# Minibinder variants against a HyaD/HybD family endopeptidase

The target is a HyaD/HybD family hydrogenase maturation endopeptidase from Chloroflexota.

Target sequence: MTAKTKTLILGVGNLLLSDEGVGVRVIEQLQKGYALPDEVHILDGGTMGLDLLYHLEGVRRLLIIDAVETGKEPGTLIRMTGDEVPAFLSLKISPHQIGIPDMLFAAKLKDLYPDEVVLLGVQPGLIETGLNLSPPVAARVEPLIAQAVKELERWGLQVKKKQ

Starting binder sequence: MTREELKKKIKEEIKEIVENIKDIKEKLKYMYELVKAQGEAGLSIPEIREIFKELLDELFEENPQYTEKEQQPHYTIFLLALFDWKHAQ

In silico complex, binder last:
């Protein structure tokens, strides 16, 4: 087994629903602003659901950036790691809906769950039709990028800001 | 066979999977075969999604002893089975 992609950065969410798109917006800016090693891939997951399983083959490290309902103030940041990430993501989801927690559970069933899983989340303030982040969530985009870079460096990956 | 007769047969199979198979990976195998059978009988992916979700909803409404944590894996194995069928064609 020789894996070419060992580290996946996954931004998820719906760009058409305001703060729900924050994960995708963060990875767009990360990709534009940083030079990443060849073993690191960035994926715009959008609302792909279970199709994301195809992208986990051979991945050992997964960084997820997403809007996460925490019950706290809009813009509150969270960091969660390990096998409990799917359960944590399920705490605020309506029953019977399929999302990232279900994709991650399916990954465990298919023996595709990565060795390292990190969730970087932000509490949304506005989820309605719209292309703009609310001010408290927009203010967190740069901190999320910085934290994502820190996670990559913690994994021993060299990340350089472009320009 | 009428739509209602078909749904009753599928529901009986789903109930068997939920109640009488303990291993979750084995549940996935049987769910896949059930989904495949419907696809081979001519149901489209959207039709299968609608029918199976409706039947899972009905089954758990009739059996409130299942917590949400106990219910959720069954929806996930169904959607994974449907995903596998979609990509096997």
């Amino acid at each position: 087994m020789t894996a070419k992609t060992k580290t996946l950065i996954l931004g998820v969410g719906n760009l058409l629903l305001s703060d729900e798109g924050v994960g995708v917006r963060v990875i767009e800016q990360l990709q534009k602003g940083y030079a990443l090693p060849d073993e690191v891939h960035i994926l715009d997951g959008g609302t792909m659901g279970l199709d994301l399983l195809y992208h986990l083959e051979g991945v050992r490290r997964l960084l997820i950036i997403d809007a996460v309902e925490t019950g706290k103030e809009p813009g509150t940041l969270i960091r969660m790691t390990g096998d409990e990430v799917p359960a944590f993501l399920s705490l605020k989801i309506s029953p019977h809906q399929i999302g990232i927690p279900d994709m991650l559970f399916a990954a465990k069933l298919k023996d595709l769950y990565p060795d390292e899983v990190v969730l970087l989340g932000v509490q949304p303030g506005l989820i309605e039709t719209g292309l703009n982040l609310s001010p408290p969530v927009a203010a967190r985009v740069e901190p999320l990028i910085a934290q994502a870079v820190k996670e990559l460096e913690r994994w021993g990956l060299q990340v350089k800001k472009k320009q | 066979m009428t739509r209602e007769e078909l749904k009753k047969k599928i529901k009986e199979e789903i109930k068997e999977i939920v109640e009488n198979i303990k291993d979750i990976k084995e549940k996935l195998k049987y769910m896949y075969e059930l989904v495949k059978a419907q696809g081979e009988a001519g149901l489209s992916i959207p039709e299968i999604r609608e029918i199976f979700k409706e039947l899972l909803d009905e089954l758990f409404e009739e059996n409130p002893q299942y917590t949400e944590k106990e219910q959720q894996p069954h929806y996930t194995i169904f959607l994974l089975a449907l995903f596998d069928w979609k990509h096997a064609q």

Every structure and binding outcome here is a computed prediction, not a measurement.

## 1. F83M

Binder F83, on helix 4, rests against target L50, D51 and Y54. With methionine in its place, predicted binding is stronger, and this variant becomes the working design. M83 keeps target L50 and Y54 and trades D51 for L53, while binder Q72 gains packing against target D102. A flexible nonpolar chain may fit this largely hydrophobic patch better than a rigid ring.

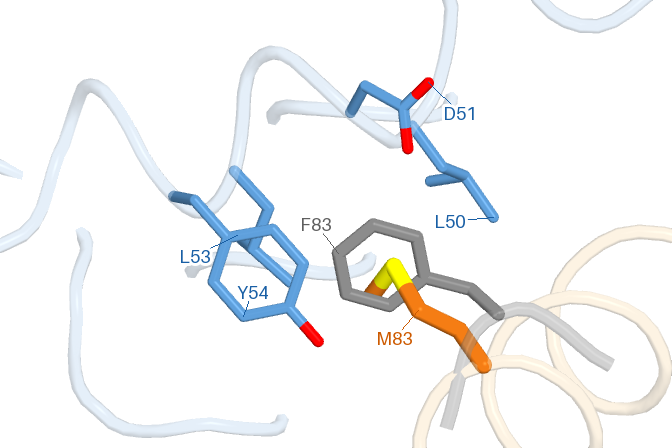
F83M beside target L50, D51, L53 and Y54, with the old side chain gray, the new one orange and target residues blue. Each close-up shows one of several predicted models, with close polar atoms joined by dashes; the text goes by what most predictions agree on, which may be fewer bonds.

## 2. L80V

On helix 4, binder L80 touches target A106 and K110. Shortening it to valine leaves predicted binding about the same, so leucine stays. V80 touches only target K110, and binder Q71 loses its hydrogen bond to target H96. A smaller hydrophobic group seems adequate here.

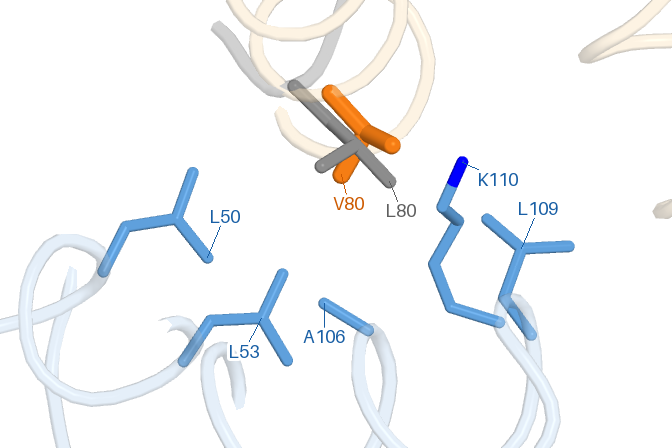
L80V with target L50, L53, A106, L109 and K110.

## 3. L79F

This edit puts phenylalanine at binder L79, which meets target I98 from helix 4. Predicted binding is essentially unchanged, and the edit is not kept. The ring also lies against target I98 and finds no further partner, which may be why its extra bulk brings nothing.

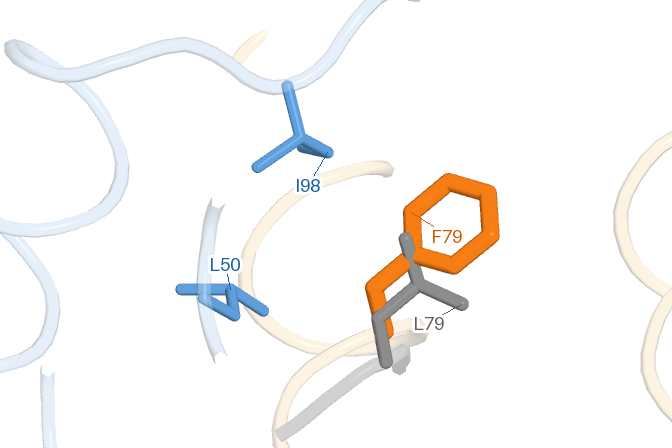
L79F near target L50 and I98.

## 4. P73F and T76L

Two helix 4 residues change together. Binder P73, which touches target F105, becomes phenylalanine. Binder T76, which sits against target D102 and F105 and hydrogen-bonds to D102, becomes leucine.

Predicted binding is far weaker, and both edits are dropped. The binder cannot be placed reliably on the target. Larger side chains may crowd target F105, and leucine has no hydroxyl to offer D102, but the effects of the two edits cannot be separated.

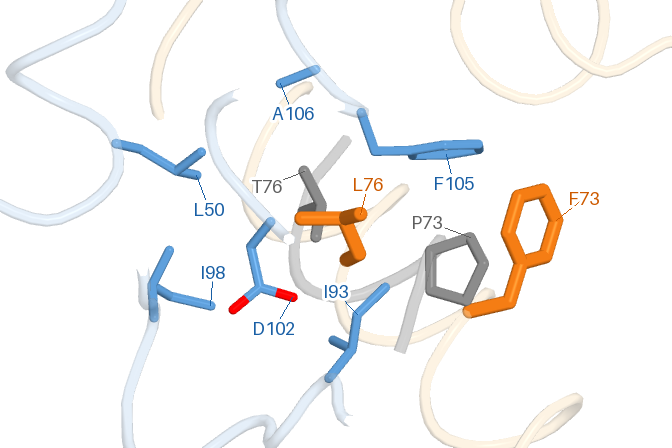
P73F and T76L with target L50, I93, I98, D102, F105 and A106.

## 5. L28D

Binder L28, on helix 2, only grazes target L109. Aspartate here gives weaker predicted binding, so the working design keeps leucine. D28 contacts target L109 and forms a salt bridge with K110, and binder I77 comes against target F105. These gains do not explain the result. One possibility is that stripping water from the carboxylate costs more than the salt bridge returns.

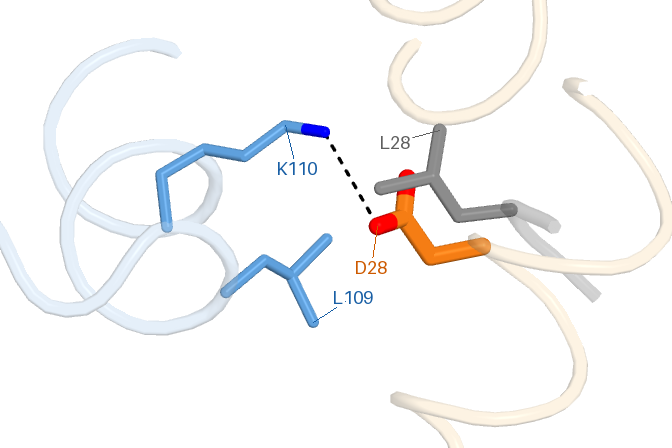
L28D beside target L109 and K110.

## 6. M83F and H87E

On helix 4, binder M83, which touches target L50, L53 and Y54, returns to phenylalanine. Binder H87, which leans on target Y54 and hydrogen-bonds to it, becomes glutamate.

The pair makes predicted binding weaker and is set aside. Both new residues keep the same partners, including the hydrogen bond, so the contacts offer no explanation. The result agrees with the preference for methionine in variant 1, while the effect of H87E alone is unknown.

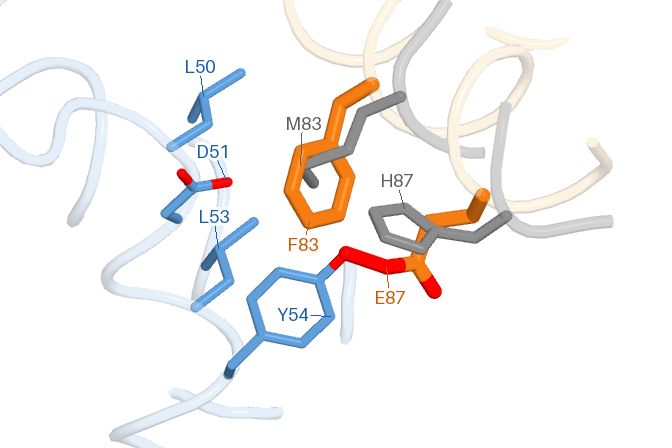
M83F and H87E with target L50, D51, L53 and Y54.

## 7. L28F and L80F

Phenylalanine replaces two binder leucines: L28 on helix 2, which brushes target L109, and L80 on helix 4, which contacts target A106 and K110. The result is far weaker predicted binding, and neither edit is retained. No dependable arrangement of the complex emerges. One or both rings may be too large to sit against the target helix carrying these residues.

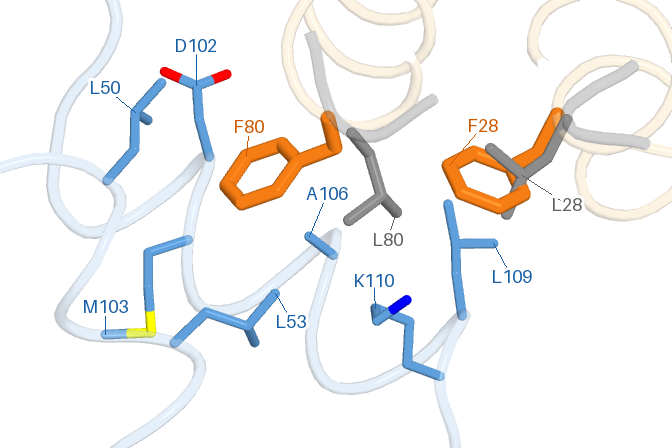
L28F and L80F with target L50, L53, D102, M103, A106, L109 and K110.

## 8. Q72R

Binder Q72, on helix 4, hydrogen-bonds to target D102 and the backbone of H96 and Q97, and also lies against H96 and D102. With arginine, predicted binding stays about level, and glutamine remains in the working design.

R72 forms a salt bridge with target D102, touches I93 and hydrogen-bonds to the backbone of S94 and Q97. Binder Q71 and Y75, however, lose their contacts with target H96. The gains and losses plausibly cancel.

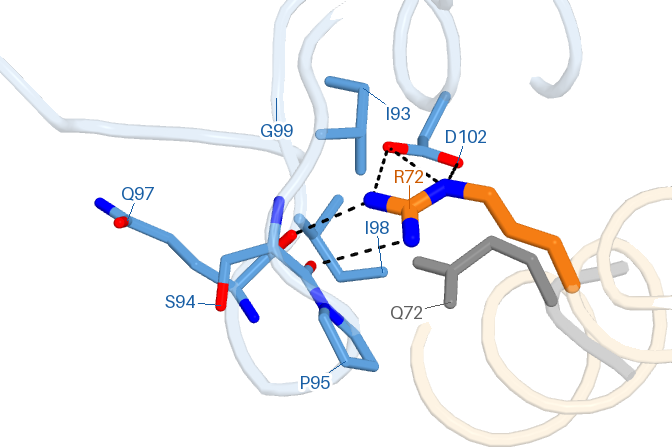
Q72R among target I93, S94, P95, Q97, I98, G99 and D102.

## 9. K25I

From helix 2, binder K25 lies along target L109 and makes a salt bridge with D111. Changing it to isoleucine makes predicted binding far weaker, so lysine is kept. The variant's position on the target is too uncertain to assign contacts. Lysine probably suits this spot because it combines a hydrocarbon stem for the leucine with a charged tip for the aspartate, whereas isoleucine is shorter and uncharged.

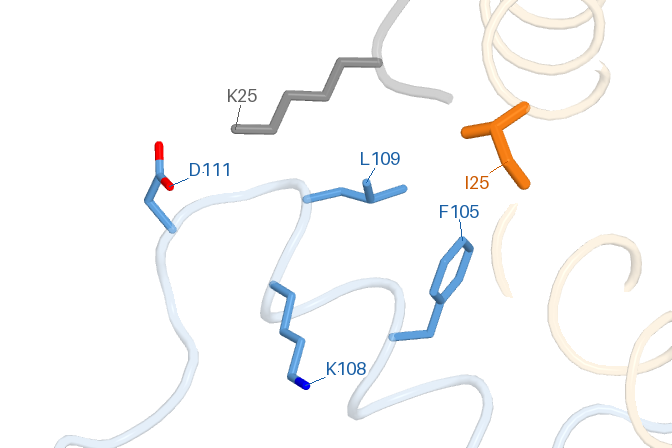
K25I laid onto the earlier design's pose, with target F105, K108, L109 and D111.

## 10. L80S

Serine takes the place of binder L80, the helix 4 residue against target A106 and K110. Predicted binding is much weaker, and the edit is discarded. The prediction yields no trustworthy binding mode. Since valine is tolerated in variant 2, the likely problem is that small, polar serine supplies too little hydrophobic surface.

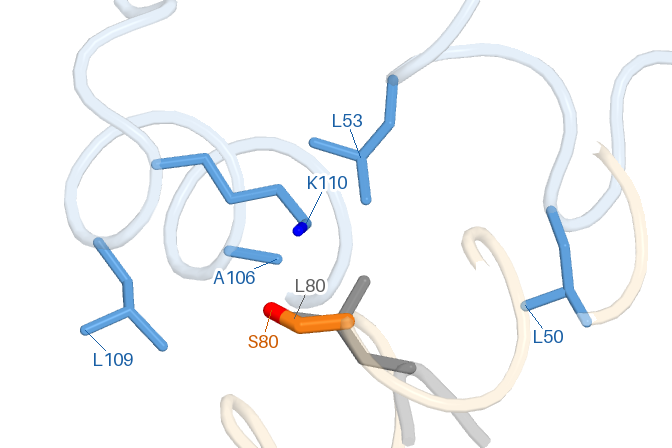
L80S with target L50, L53, A106, L109 and K110.

## 11. L79Q

Binder L79, the helix 4 neighbor of target I98, becomes glutamine. There is no appreciable change in predicted binding, and the working design stays as it is. Q79 still rests on target I98. Leucine, phenylalanine and glutamine all make this contact, suggesting that it needs only a modest stretch of nonpolar atoms.

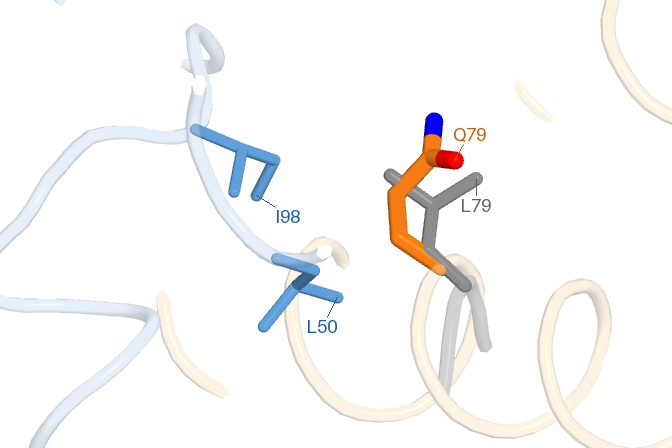
L79Q near target L50 and I98.

## 12. H87S

On helix 4, binder H87 both lies against target Y54 and hydrogen-bonds to it. Swapping it for serine gives similar predicted binding, and histidine is retained. S87 preserves the hydrogen bond but gives up the packing, so contact between the two rings appears to contribute little.

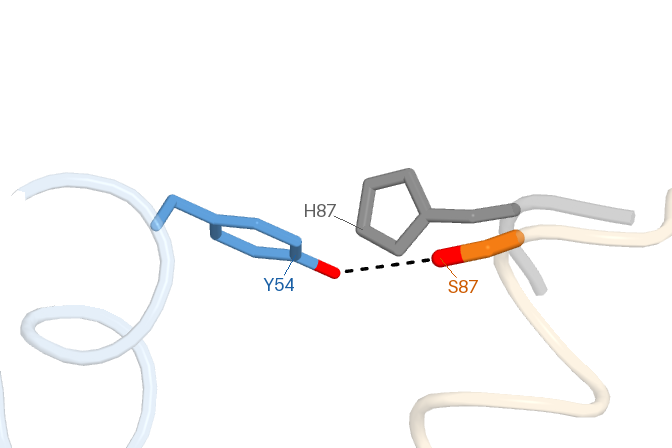
H87S beside target Y54.

## 13. L28F

Binder L28, in marginal contact with target L109 from helix 2, changes to phenylalanine on its own. Predicted binding holds roughly steady, and the edit is not adopted. F28 has no consistent partner on the target. Its tolerance here points to L80F, alone or in combination with L28F, as the likely trouble in variant 7.

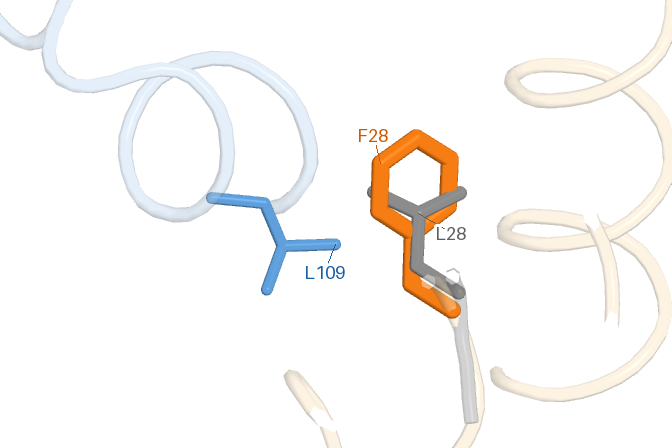
L28F near target L109.

## 14. D84K

Binder D84, on helix 4, forms a salt bridge with target K110. With lysine at this position, predicted binding is far weaker, and aspartate stays. The modelled complex is too unreliable to show new contacts. Reversing the charge removes the salt bridge and would put two positive groups close together, which probably accounts for the loss.

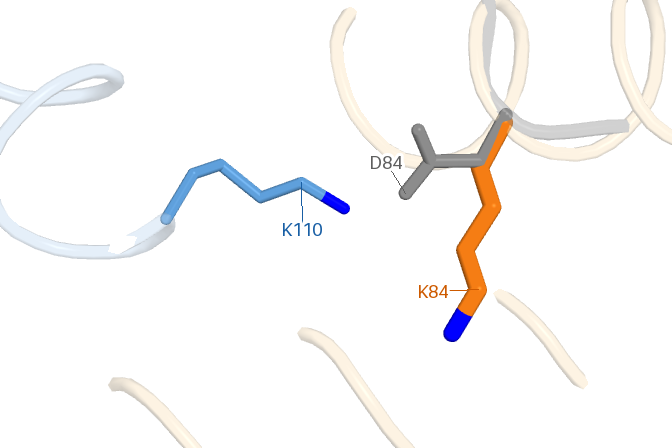
D84K laid onto the earlier design's pose, with target K110.

## 15. I24N

In the working design, binder I24 on helix 2 touches target F105 and L109. Asparagine here makes predicted binding far stronger, and I24N joins F83M in the working design.

N24 keeps only the contact with target F105, and binder I77 now meets that ring too. Removing the branched isoleucine may let helix 4 settle more closely against the target. The I77 contact also appears in variant 5, where predicted binding is weaker, so it is not a full explanation.

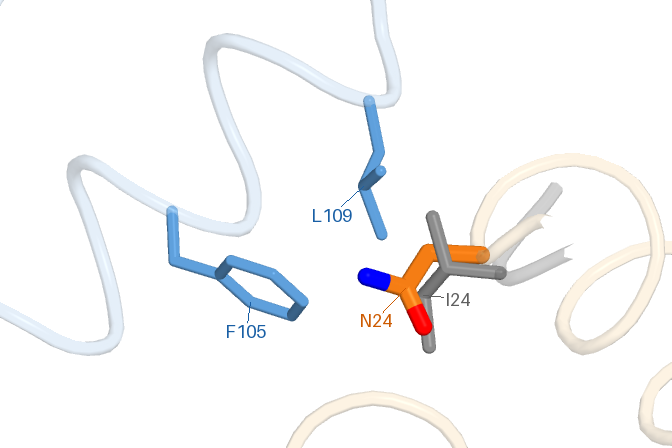
I24N beside target F105 and L109.

## 16. K53F and L79Q

Binder K53, on helix 3, has no lasting contact with the target and becomes phenylalanine. Binder L79, on helix 4 against target I98, becomes glutamine. Together they give stronger predicted binding, and both enter the working design.

F53 lies against target H96, while Q79 hydrogen-bonds to the H96 backbone and still touches I98. Binder D57 adds its own hydrogen bond to target H96. Binder Q72 gains a hydrogen bond to the backbone of target P95 but loses those to D102 and the Q97 backbone, and binder E68 leaves target P95.

A closer hold on the target loop around H96 is the likely benefit. L79Q alone is neutral in variant 11, but that design lacks I24N and K53F is not tested alone, so the credit belongs to the pair.

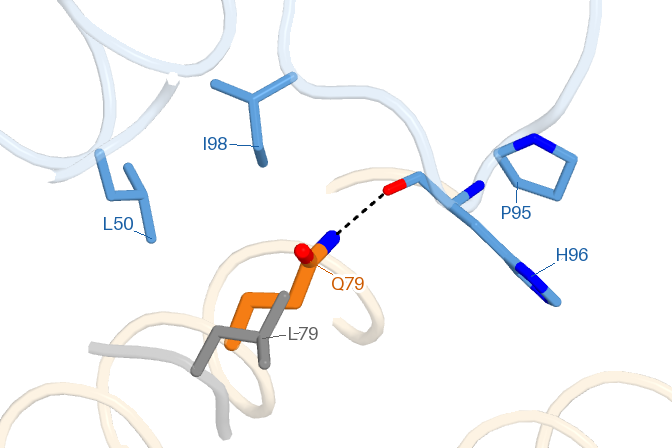
L79Q with target L50, P95, H96 and I98.

## 17. Q79K

Binder Q79, on helix 4, touches target I98 and hydrogen-bonds to the backbone of H96. When it becomes lysine, predicted binding is far weaker, so glutamine is kept.

The binder shifts on the target. K79 still touches target I98, hydrogen-bonds to the backbone of P95 and Q97, and forms a salt bridge with D102. Binder T76 regains a hydrogen bond to target D102, while binder Q72 leaves target P95 and D102 for S90. Since the uncharged residues tried here are all tolerated, the new charge may pull the interface into a less favorable arrangement.

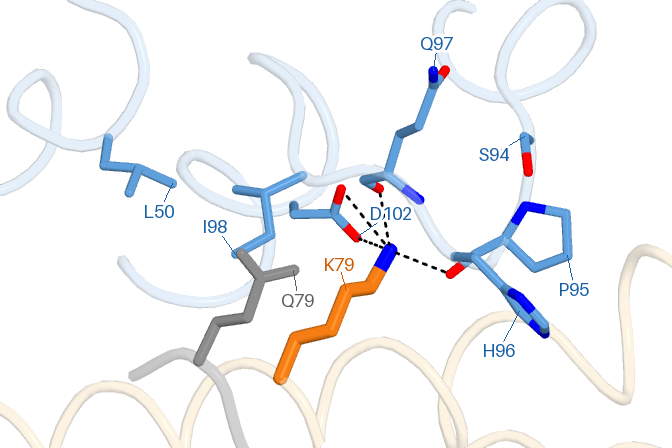
Q79K among target L50, S94, P95, H96, Q97, I98 and D102.

## The final design

Variant 16 is the best of the series, carrying I24N, K53F, L79Q and F83M. Its predicted binding is far stronger than that of the starting binder, and its interface is modelled with confidence.

Final binder sequence: MTREELKKKIKEEIKEIVENIKDNKEKLKYMYELVKAQGEAGLSIPEIREIFFELLDELFEENPQYTEKEQQPHYTIFQLALMDWKHAQ

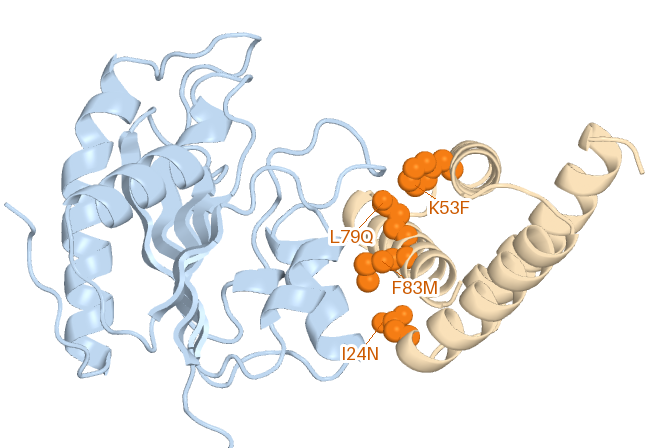
The whole final complex, with the target pale blue, the binder pale orange and side chains that differ from the start as orange spheres.

## What this target wants from a binder

The predictions favor an interface carried mainly by binder helix 4. Binder P73, T76 and I77 gather around target F105, while binder L80 meets target L50, A106, L109 and K110. Position 80 suits a medium-sized aliphatic residue, either leucine or valine. At binder position 83, facing target L50 and Y54, methionine is preferred to phenylalanine. On helix 2, asparagine is much preferred to isoleucine at position 24, beside target F105.

They also favor keeping complementary charges, with binder K25 opposite target D111 and binder D84 opposite target K110. The target loop around H96 is best served by aromatic F53 and neutral, hydrogen-bonding Q79 together, supported by binder D57, Q72 and Y75. There is some latitude at binder positions 72 and 87, which accept arginine and serine respectively.

The binder changes that the predictions disfavor are isoleucine at 25, aspartate at 28, lysine at 79 or 84, serine at 80, and the bulky pairs P73F with T76L and L28F with L80F. An added salt bridge is not enough to justify an edit, since L28D, Q72R and Q79K each form one without making predicted binding stronger.